# Mutational analysis of a minibinder against a Cuniculiplasma HhH-GPD protein

The target is an HhH-GPD domain-containing protein from Cuniculiplasma.

Target sequence: MLNYSELHKILKEKYGNLGWWPSETRDQIIIGAILTQNTSWKNVEAALKNLKEKKIDTIPEITNVDQEDLKEMIRPAGFFNQKSVYLKEICTRIQELGGIEKIDQMKDSDIEDFLLNTKGIGIETMQDIMIYAFNRKVFVVDKYTERFFSRLGLIEPGMNNAYSMGVEIQRNMDLEDLKNFHGEIVEISKEICKSKPLCEICFLRQNCNYEKDLTEP

Starting binder sequence: QSPSGYSPRVQRMYRLLKRRPRALLRALGEAGASPSFDPDEVTEEDAESVVAMLEEADEDVDALLAEVEAQ

Here is the predicted structure of the unmutated complex.
């Protein structure tokens, strides 16, 4: 059975360097992490394009923009009533700290608490912001991670088990590998190990516990 | 021919987001029982975005909807 280090190595050979997160600035990463909740990335890209065209893709501009204008620009991402509140909340709180650079000076646990005490920011969004905007060694754990790891047999099923494995992973991998491993899991989860997994074409098939139950009594 | 212009799948998602938010969020894999959104403010556009997310991930949206509807 593969461990997570061996798994990452195999996935890295298949998928290469994925270049996550595809944004130009830390402001855009933070904004995008909120916008991506409960929607497709294509929808997030449309919302980010609207904000960028109006030059409202920065933390100070989000803090000051008219609420109804913000809702309209982010409408493509859905849940735009709630997300406009969430964006205003995080951007205002960062400005009250003295700007995004003040977060660079904080230790990881203080950043986690700051983010999680912000309306609209849960564990996955906090993890995305920490690793991609602030380059902290935090492994992003989502439903793809749980499903993929449990199917392989790396964890028992359940998000709590995925979180426990994530803590182990983030302690033992370099920052760039943590970023790429998150992307690799998403890629195989969308391409092969989907809701109805394509086990017949899976290059991990011989190291996986899942597909046997579908064909054997 | 739909008066709203939204597919039947989106309309089903919309109804569940409004009527069964906790059950739907559990099926989507979110922790806790409290919705991260206000069900009274949910729109059909919101439901479309959730369907788009699930379809992008190649999830079986109809199976998920049926599971929640059966609860």
């Amino acid at each position: 059975m593969l461990n997570y280090s061996e798994l990452h190595k195999i996935l890295k050979e298949k998928y290469g360097n994925l270049g996550w997160w595809p944004s130009e600035t830390r402001d855009q990463i933070i904004i995008g992490a909120i916008l991506t909740q409960n929607t497709s990335w294509k929808n997030v890209e449309a919302a980010l394009k609207n904000l960028k065209e109006k030059k409202i893709d920065t933390i100070p501009e989000i803090t000051n923009v008219d609420q109804e204008d913000l809702k309209e620009m982010i409408r493509p991402a859905g849940f735009f009533n709630q997300k406009s509140v969430y964006l205003k909340e995080i951007c205002t709180r960062i400005q009250e700290l003295g700007g995004i650079e003040k977060i660079d000076q904080m230790k990881d646990s203080d950043i986690e608490d700051f983010l999680l005490n912000t309306k609209g920011i849960g564990i996955e969004t906090m993890q995305d912001i920490m690793i991609y905007a602030f380059n902290r060694k935090v492994f992003v754990v989502d439903k793809y991670t749980e499903r993929f790891f449990s199917r392989l047999g790396l964890i028992e099923p359940g998000m709590n088990n995925a979180y426990s494995m994530g803590v182990e992973i983030q302690r033992n991998m370099d920052l760039e590998d943590l970023k790429n491993f998150h992307g690799e899991i998403v890629e195989i989860s969308k391409e092969i190990c989907k809701s109805k997994p394509l086990c017949e074409i899976c290059f991990l098939r011989q190291n996986c516990n899942y597909e046997k139950d579908l064909t054997e009594p | 021919q739909s008066p709203s212009g939204y597919s039947p799948r989106v309309q089903r998602m919309y109804r569940l987001l409004k009527r069964r938010p906790r059950a739907l969020l559990r099926a989507l894999g979110e922790a806790g029982a409290s919705p991260s959104f206000d069900p009274d403010e949910v729109t059909e556009e919101d439901a479309e975005s959730v369907v788009a997310m699930l379809e992008e991930a190649d999830e079986d949206v109809d199976a998920l909807l049926a599971e929640v509807e059966a609860q």

All structures and effects described here come from computed predictions and their comparison, not from measurement.

## 1. D46S/E56F

Both mutations lie in helix 3 of the starting binder. Asp46 rests against target Phe79 and hydrogen-bonds to its backbone, while Glu56 contacts target Ser40 and bonds to the backbone of target Trp41. In silico, the variant's affinity declines relative to the starting design, which remains the lead. No reliable binding pose emerges. Serine may be too short to replace aspartate, and a phenyl ring cannot supply glutamate's hydrogen bond.

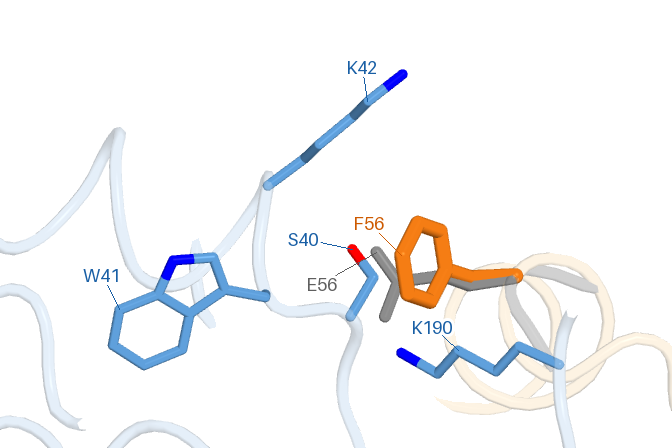
E56F on the earlier design's pose near target Ser40 and Trp41, with the old side chain gray, the new one orange and target residues blue. Only one of the repeated predictions is pictured each time, with dashes for its possible hydrogen bonds; the text follows the consensus of the predictions, so the two can differ.

## 2. D38A/D46T/E56N/A57G

Binder Asp46 and Glu56 change again, together with loop residue Asp38, which grazes target Gln82, and Ala57 of helix 3, which lies against target Tyr144. This design is predicted to underperform the current lead. Its placement on the target is uncertain. The same two hydrogen bonds are at risk, and glycine may also loosen the helix end.

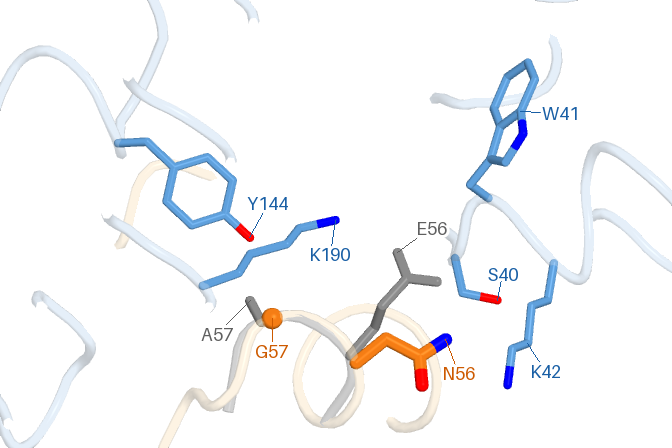
E56N/A57G on the earlier design's pose, with target Ser40, Trp41 and Tyr144.

## 3. A52F/E59L/D60E

Binder Ala52 in helix 3 lightly touches target Ser40 and Asn43. In the following loop, Glu59 and Asp60 form salt bridges with target Arg147 and Lys196, respectively. In the computational screen, these mutations are predicted to weaken binding. Without a dependable pose, contacts cannot explain the result, although leucine necessarily gives up a charge facing this basic patch.

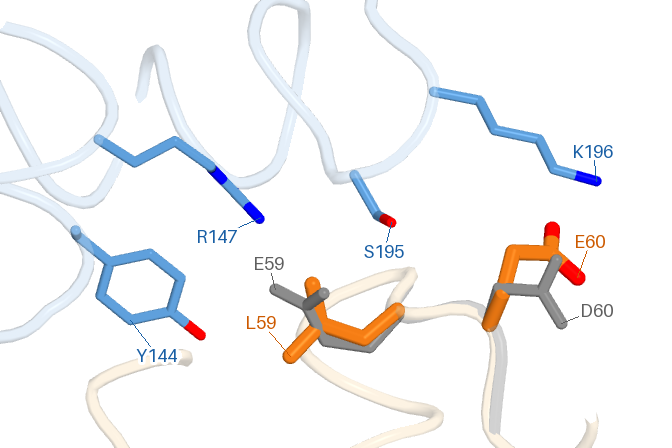
E59L/D60E on the earlier design's pose, with target Arg147, Ser195 and Lys196.

## 4. G32N/M53F/A57D

Binder loop residue Gly32 has no stable target contact. In helix 3, Met53 lies against target Asn38 and Thr39, and Ala57 against target Tyr144. The predicted effect on binding is an improvement, and all three mutations are carried forward.

Binder Phe53 keeps methionine's partners and adds target Ser40, which binder Glu56 largely releases, along with its bond to target Trp41. Binder Asn32 makes no lasting contact, and Asp57 only brushes target Tyr144, Lys190 and Lys194. Elsewhere, binder Ser36 reaches target Lys119, and binder Glu30 meets target Asn38, though close to the like charge of target Glu124. The broader aromatic surface plausibly helps, but its contribution is not isolated.

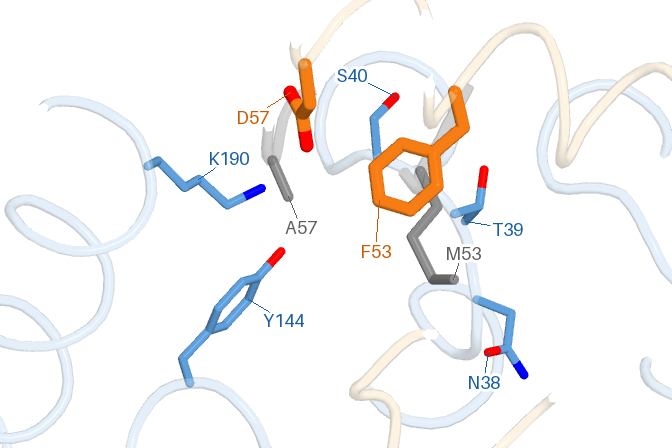
M53F/A57D with target Asn38, Thr39, Ser40 and Tyr144.

## 5. R26A/E45D/E56Q

Binder Arg26 in helix 2 has no consistent partner. In helix 3, Glu45 lies along target Arg75 and Phe80 and forms a salt bridge with the arginine, while Glu56 skims target Ser40. With these mutations, the design likely ranks below the current lead as a binder. Asp45 keeps the salt bridge but loses the packing, and neither Ala26 nor Gln56 engages the target. Glutamate's extra methylene may therefore matter at position 45.

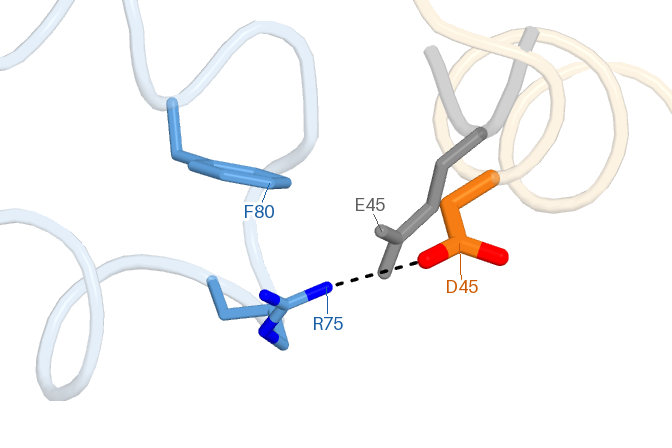
E45D with target Arg75 and Phe80.

## 6. E30R/E45R/E59H

Three binder glutamates are replaced: loop residue Glu30 beside target Asn38 and Glu124, Glu45 paired with target Arg75, and Glu59, now hydrogen-bonded to target Ser195. Predicted binding is much lower. The binder cannot be placed with confidence. Repulsion between its new Arg45 and target Arg75 is a likely contributor, which any attraction to target Glu124 apparently fails to offset.

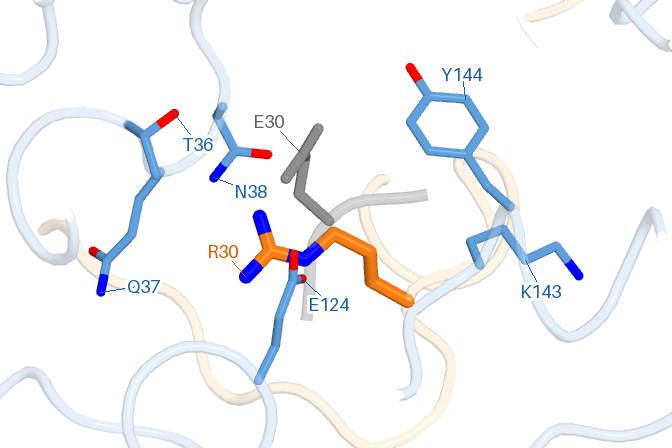
E30R on the earlier design's pose, with target Asn38, Glu124 and Lys143.

## 7. F37L/S49H/E59V

Binder loop residue Phe37 contacts target Phe79 and Gln82, and Ser49 in helix 3 grazes target Thr39, Asn43 and Gly78. Binder Glu59 bonds to target Ser195. The variant's computed affinity is on par with that of the current lead, which is retained.

The pose shifts. Binder Leu37 holds only target Phe79, binder His49 meets target Gly78, and Val59 disengages. Binder Pro35 settles against target Gly120, while binder Ser36 loses target Lys119 and Gly120. These gains and losses may roughly cancel.

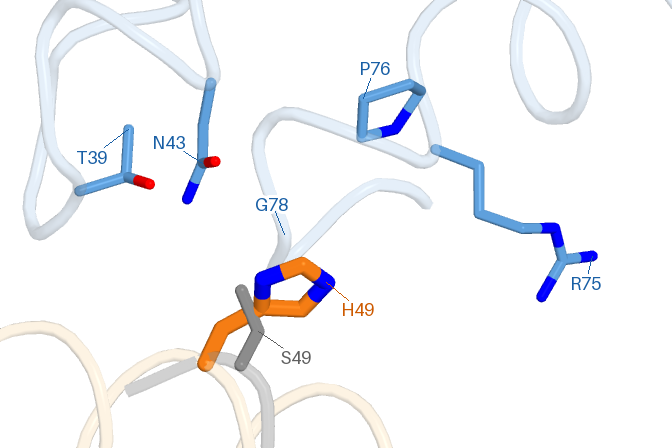
S49H with target Thr39, Asn43 and Gly78.

## 8. E41L/E59Y

Both positions are in binder loops, where Glu41 rests on target Gln82 and Glu59 bonds to target Ser195. This design is predicted to outperform the current lead by a wide margin, and both mutations are kept.

Leu41 fits against target Asn81 and Gln82, and its backbone bonds to the asparagine. Tyr59 lies on target Ser195, and binder Asp57 gains a salt bridge with target Arg147. Better packing at two separate sites, together with the new ion pair, probably underlies the gain, though neither mutation is tested alone.

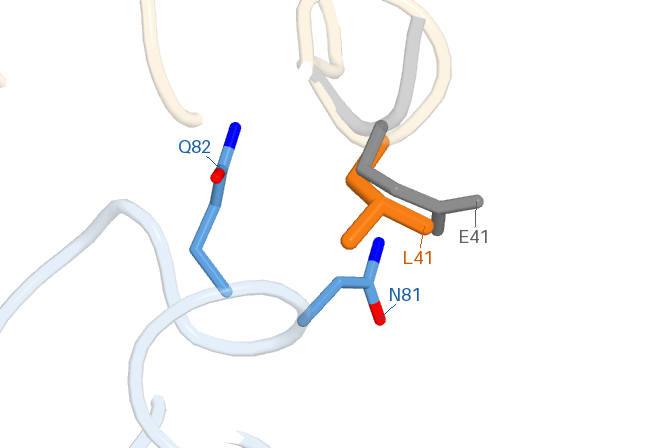
E41L with target Asn81 and Gln82.

## 9. L17E/E45Q

Binder Leu17 in helix 1 contacts target Phe79, and binder Glu45 holds its salt bridge with target Arg75 beside Phe80. Judged against the current lead, the modelled effect on binding is a large reduction.

Glu17 loses contact, and Gln45 offers the arginine only a hydrogen bond. Binder Phe53 also leaves target Ser40, although binder Tyr59 gains a bond to target Arg147. Placing charge near an aromatic ring and removing it from a salt bridge could both be costly.

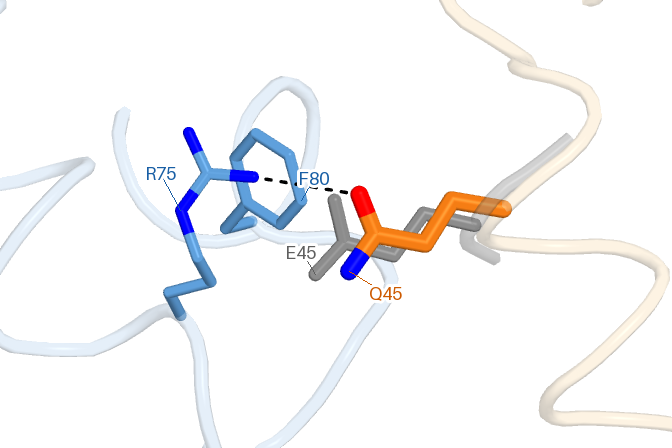
E45Q with target Arg75 and Phe80.

## 10. A33T/D38N

In the loop preceding helix 3, binder Ala33 has no stable contact, and Asp38 bonds through its backbone to target Gln82. Predicted binding holds steady, and the lead is unchanged. Thr33 just reaches target Gly122, while binder Asn38 preserves the backbone bond. A main-chain interaction would explain why the charge at this position seems dispensable.

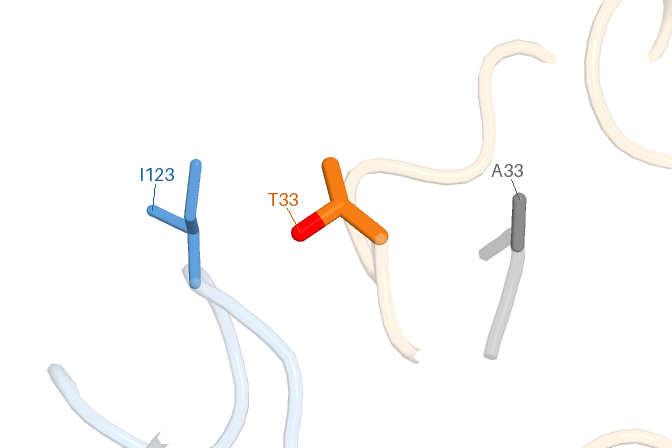
A33T near target Ile123, with the earlier binder laid onto the new pose.

## 11. E30P/A31V/L41F/E45A

In the current lead, Glu30 has no persistent partner, and its loop neighbour Ala31 brushes target Met159 and Tyr163. Binder Leu41 engages target Asn81 and Gln82, and binder Glu45 engages target Arg75 and Phe80. The design likely ranks far below the current lead as a binder. It yields no trustworthy pose. Alanine cannot form the salt bridge and proline may distort the loop, but the four effects cannot be separated.

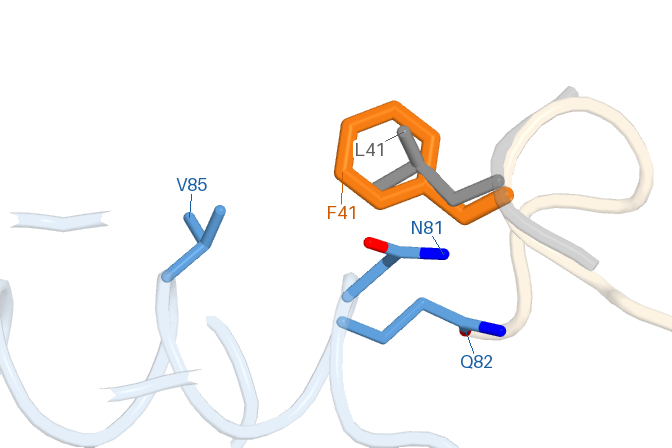
L41F with target Asn81, Gln82 and Val85.

## 12. E30M/S49Q

These mutations replace the binder's unengaged Glu30 and its Ser49, which only skims target Thr39, Asn43 and Gly78. In silico, affinity is comparable to that of the current lead, which stays in place. Met30 rests on target Asn38, and Gln49 bonds to the backbone of target Pro76 and Gly78. The added contacts bring no clear benefit, perhaps because ordering two flexible side chains has its own cost.

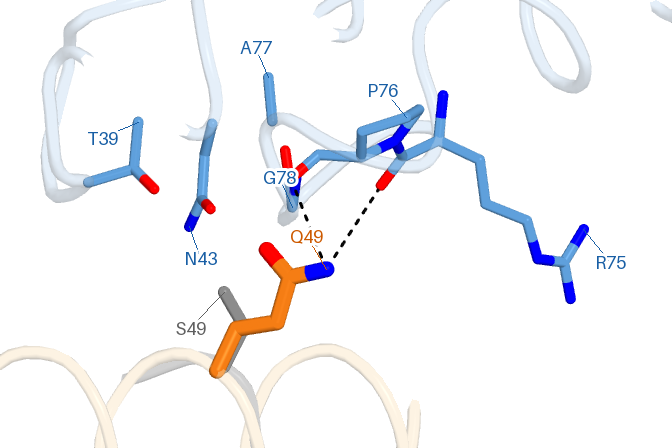
S49Q with target Arg75, Pro76 and Gly78.

## 13. A31S/D38Q/L41R/F53W

Binder Ala31 grazes target Met159 and Tyr163, and binder Asp38 bonds to target Gln82. Binder Leu41 lies on target Asn81 and Gln82, while binder Phe53 covers target Asn38 through Ser40. This design is expected to bind less well than the current lead.

Gln38 and Arg41 keep their backbone bonds, Trp53 covers the same residues, and Ser31 lightly touches target Glu124. However, Arg41 lacks leucine's packing, and binder Asp57 trades its salt bridge with target Arg147 for a hydrogen bond to target Tyr144. Either loss could explain the decline.

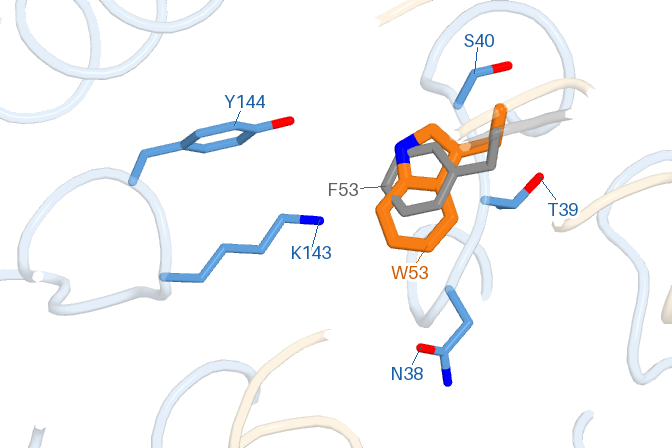
F53W with target Asn38, Thr39, Ser40 and Tyr144.

## 14. E30M/A33T/S36N/S49Q

Binder Glu30 and Ala33 lack stable contacts, and Ser49 makes only glancing ones. Binder loop residue Ser36 sits against target Tyr86 and Lys119 and bonds to the backbone of target Gly120. The combination is predicted to strengthen binding greatly, and all four mutations are carried forward.

Target Asn38 now contacts binder Met30 and hydrogen-bonds with binder Thr33 and Ser34, while the threonine also meets target Glu124. The backbones of binder Pro35 and Asn36 bond to target Tyr86, and both residues engage target Gly120. Binder Gln49 bonds to the backbone of target Arg75, Pro76 and Gly78.

Only S36N is new, as the other mutations appear in the neutral designs 10 and 12. It may reseat the loop, or the mutations may work only in combination.

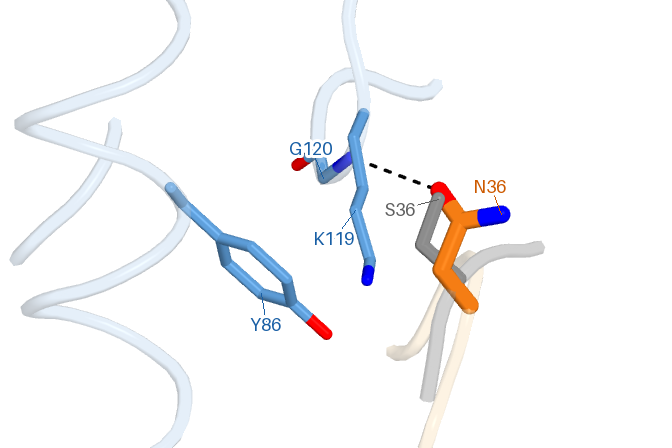
S36N with target Tyr86, Lys119 and Gly120.

## 15. M30I/L41F/D60N

Binder Met30 rests on target Asn38, binder Leu41 on target Asn81 and Gln82, and binder Asp60 just reaches target Lys196. For this design, computed binding is much lower than for the current lead.

Ile30 contacts target Tyr144 instead, and binder Asn32 picks up target Gln37, Glu124 and Thr125. Meanwhile, target Asn38 loses its bonds to binder Ser34 and the Thr33 backbone, and the threonine leaves target Glu124. Phe41 keeps leucine's contacts and adds target Val85, so the disturbed loop network is the more visible explanation, although a cost from the larger ring is not excluded.

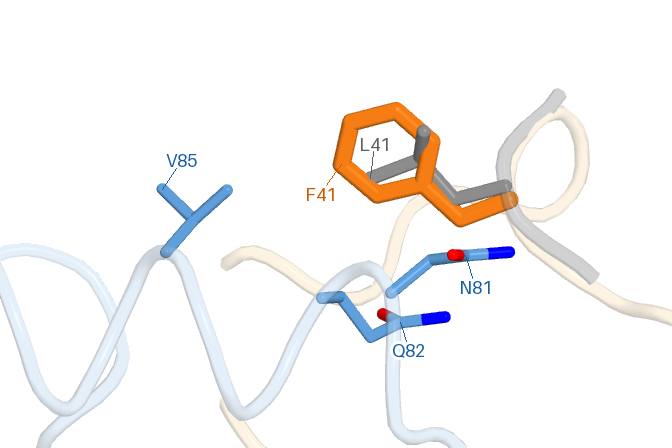
L41F with target Asn81, Gln82 and Val85.

## Final design and target preferences

Design 14 is the best overall and is predicted to bind far better than the start. It carries E30M/G32N/A33T/S36N/E41L/S49Q/M53F/A57D/E59Y.

Final binder sequence: QSPSGYSPRVQRMYRLLKRRPRALLRALGMANTSPNFDPDLVTEEDAEQVVAFLEEDDYDVDALLAEVEAQ

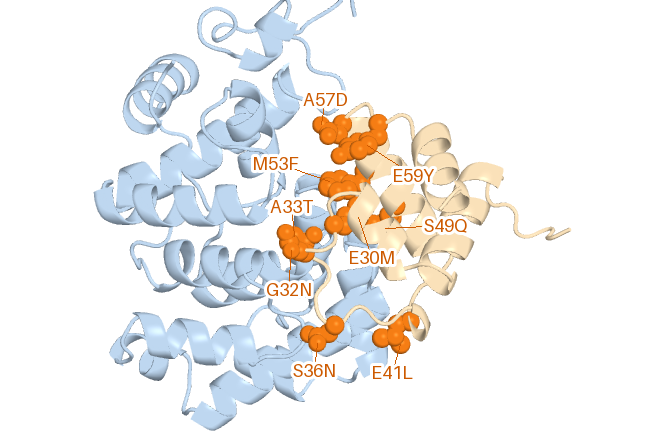
The final complex, with the target pale blue, the binder pale orange and side chains that differ from the start as orange spheres.

Because every design changes several residues, preferences at single positions are inferences. The predictions favor a binder that surrounds target Phe79 with nonpolar side chains, here Leu17, Phe37 and Val50, while its Asp46 bonds to the phenylalanine's backbone. Nearby, they favor glutamate at binder position 45 for target Arg75, glutamine at 49 to reach the target backbone, and leucine at 41 against target Asn81 and Gln82.

Around target Asn38, the favored arrangement combines packing from binder Met30 and Phe53 with hydrogen bonds from the small polar Thr33 and Ser34. Binder Pro35 and Asn36 tie the same loop to target Tyr86 and Gly120. At the basic patch, binder Asp57 and Asp58 pair with target Arg147 and Lys194, and binder Tyr59 covers target Ser195.

The predictions disfavor every design that shortens, neutralizes or reverses the charge of binder Glu45, or that replaces binder Asp46, Glu56 or Asp60. They also argue against charge at binder position 17, arginine or phenylalanine at 41, and new contacts gained at the expense of the hydrogen bonds around target Asn38.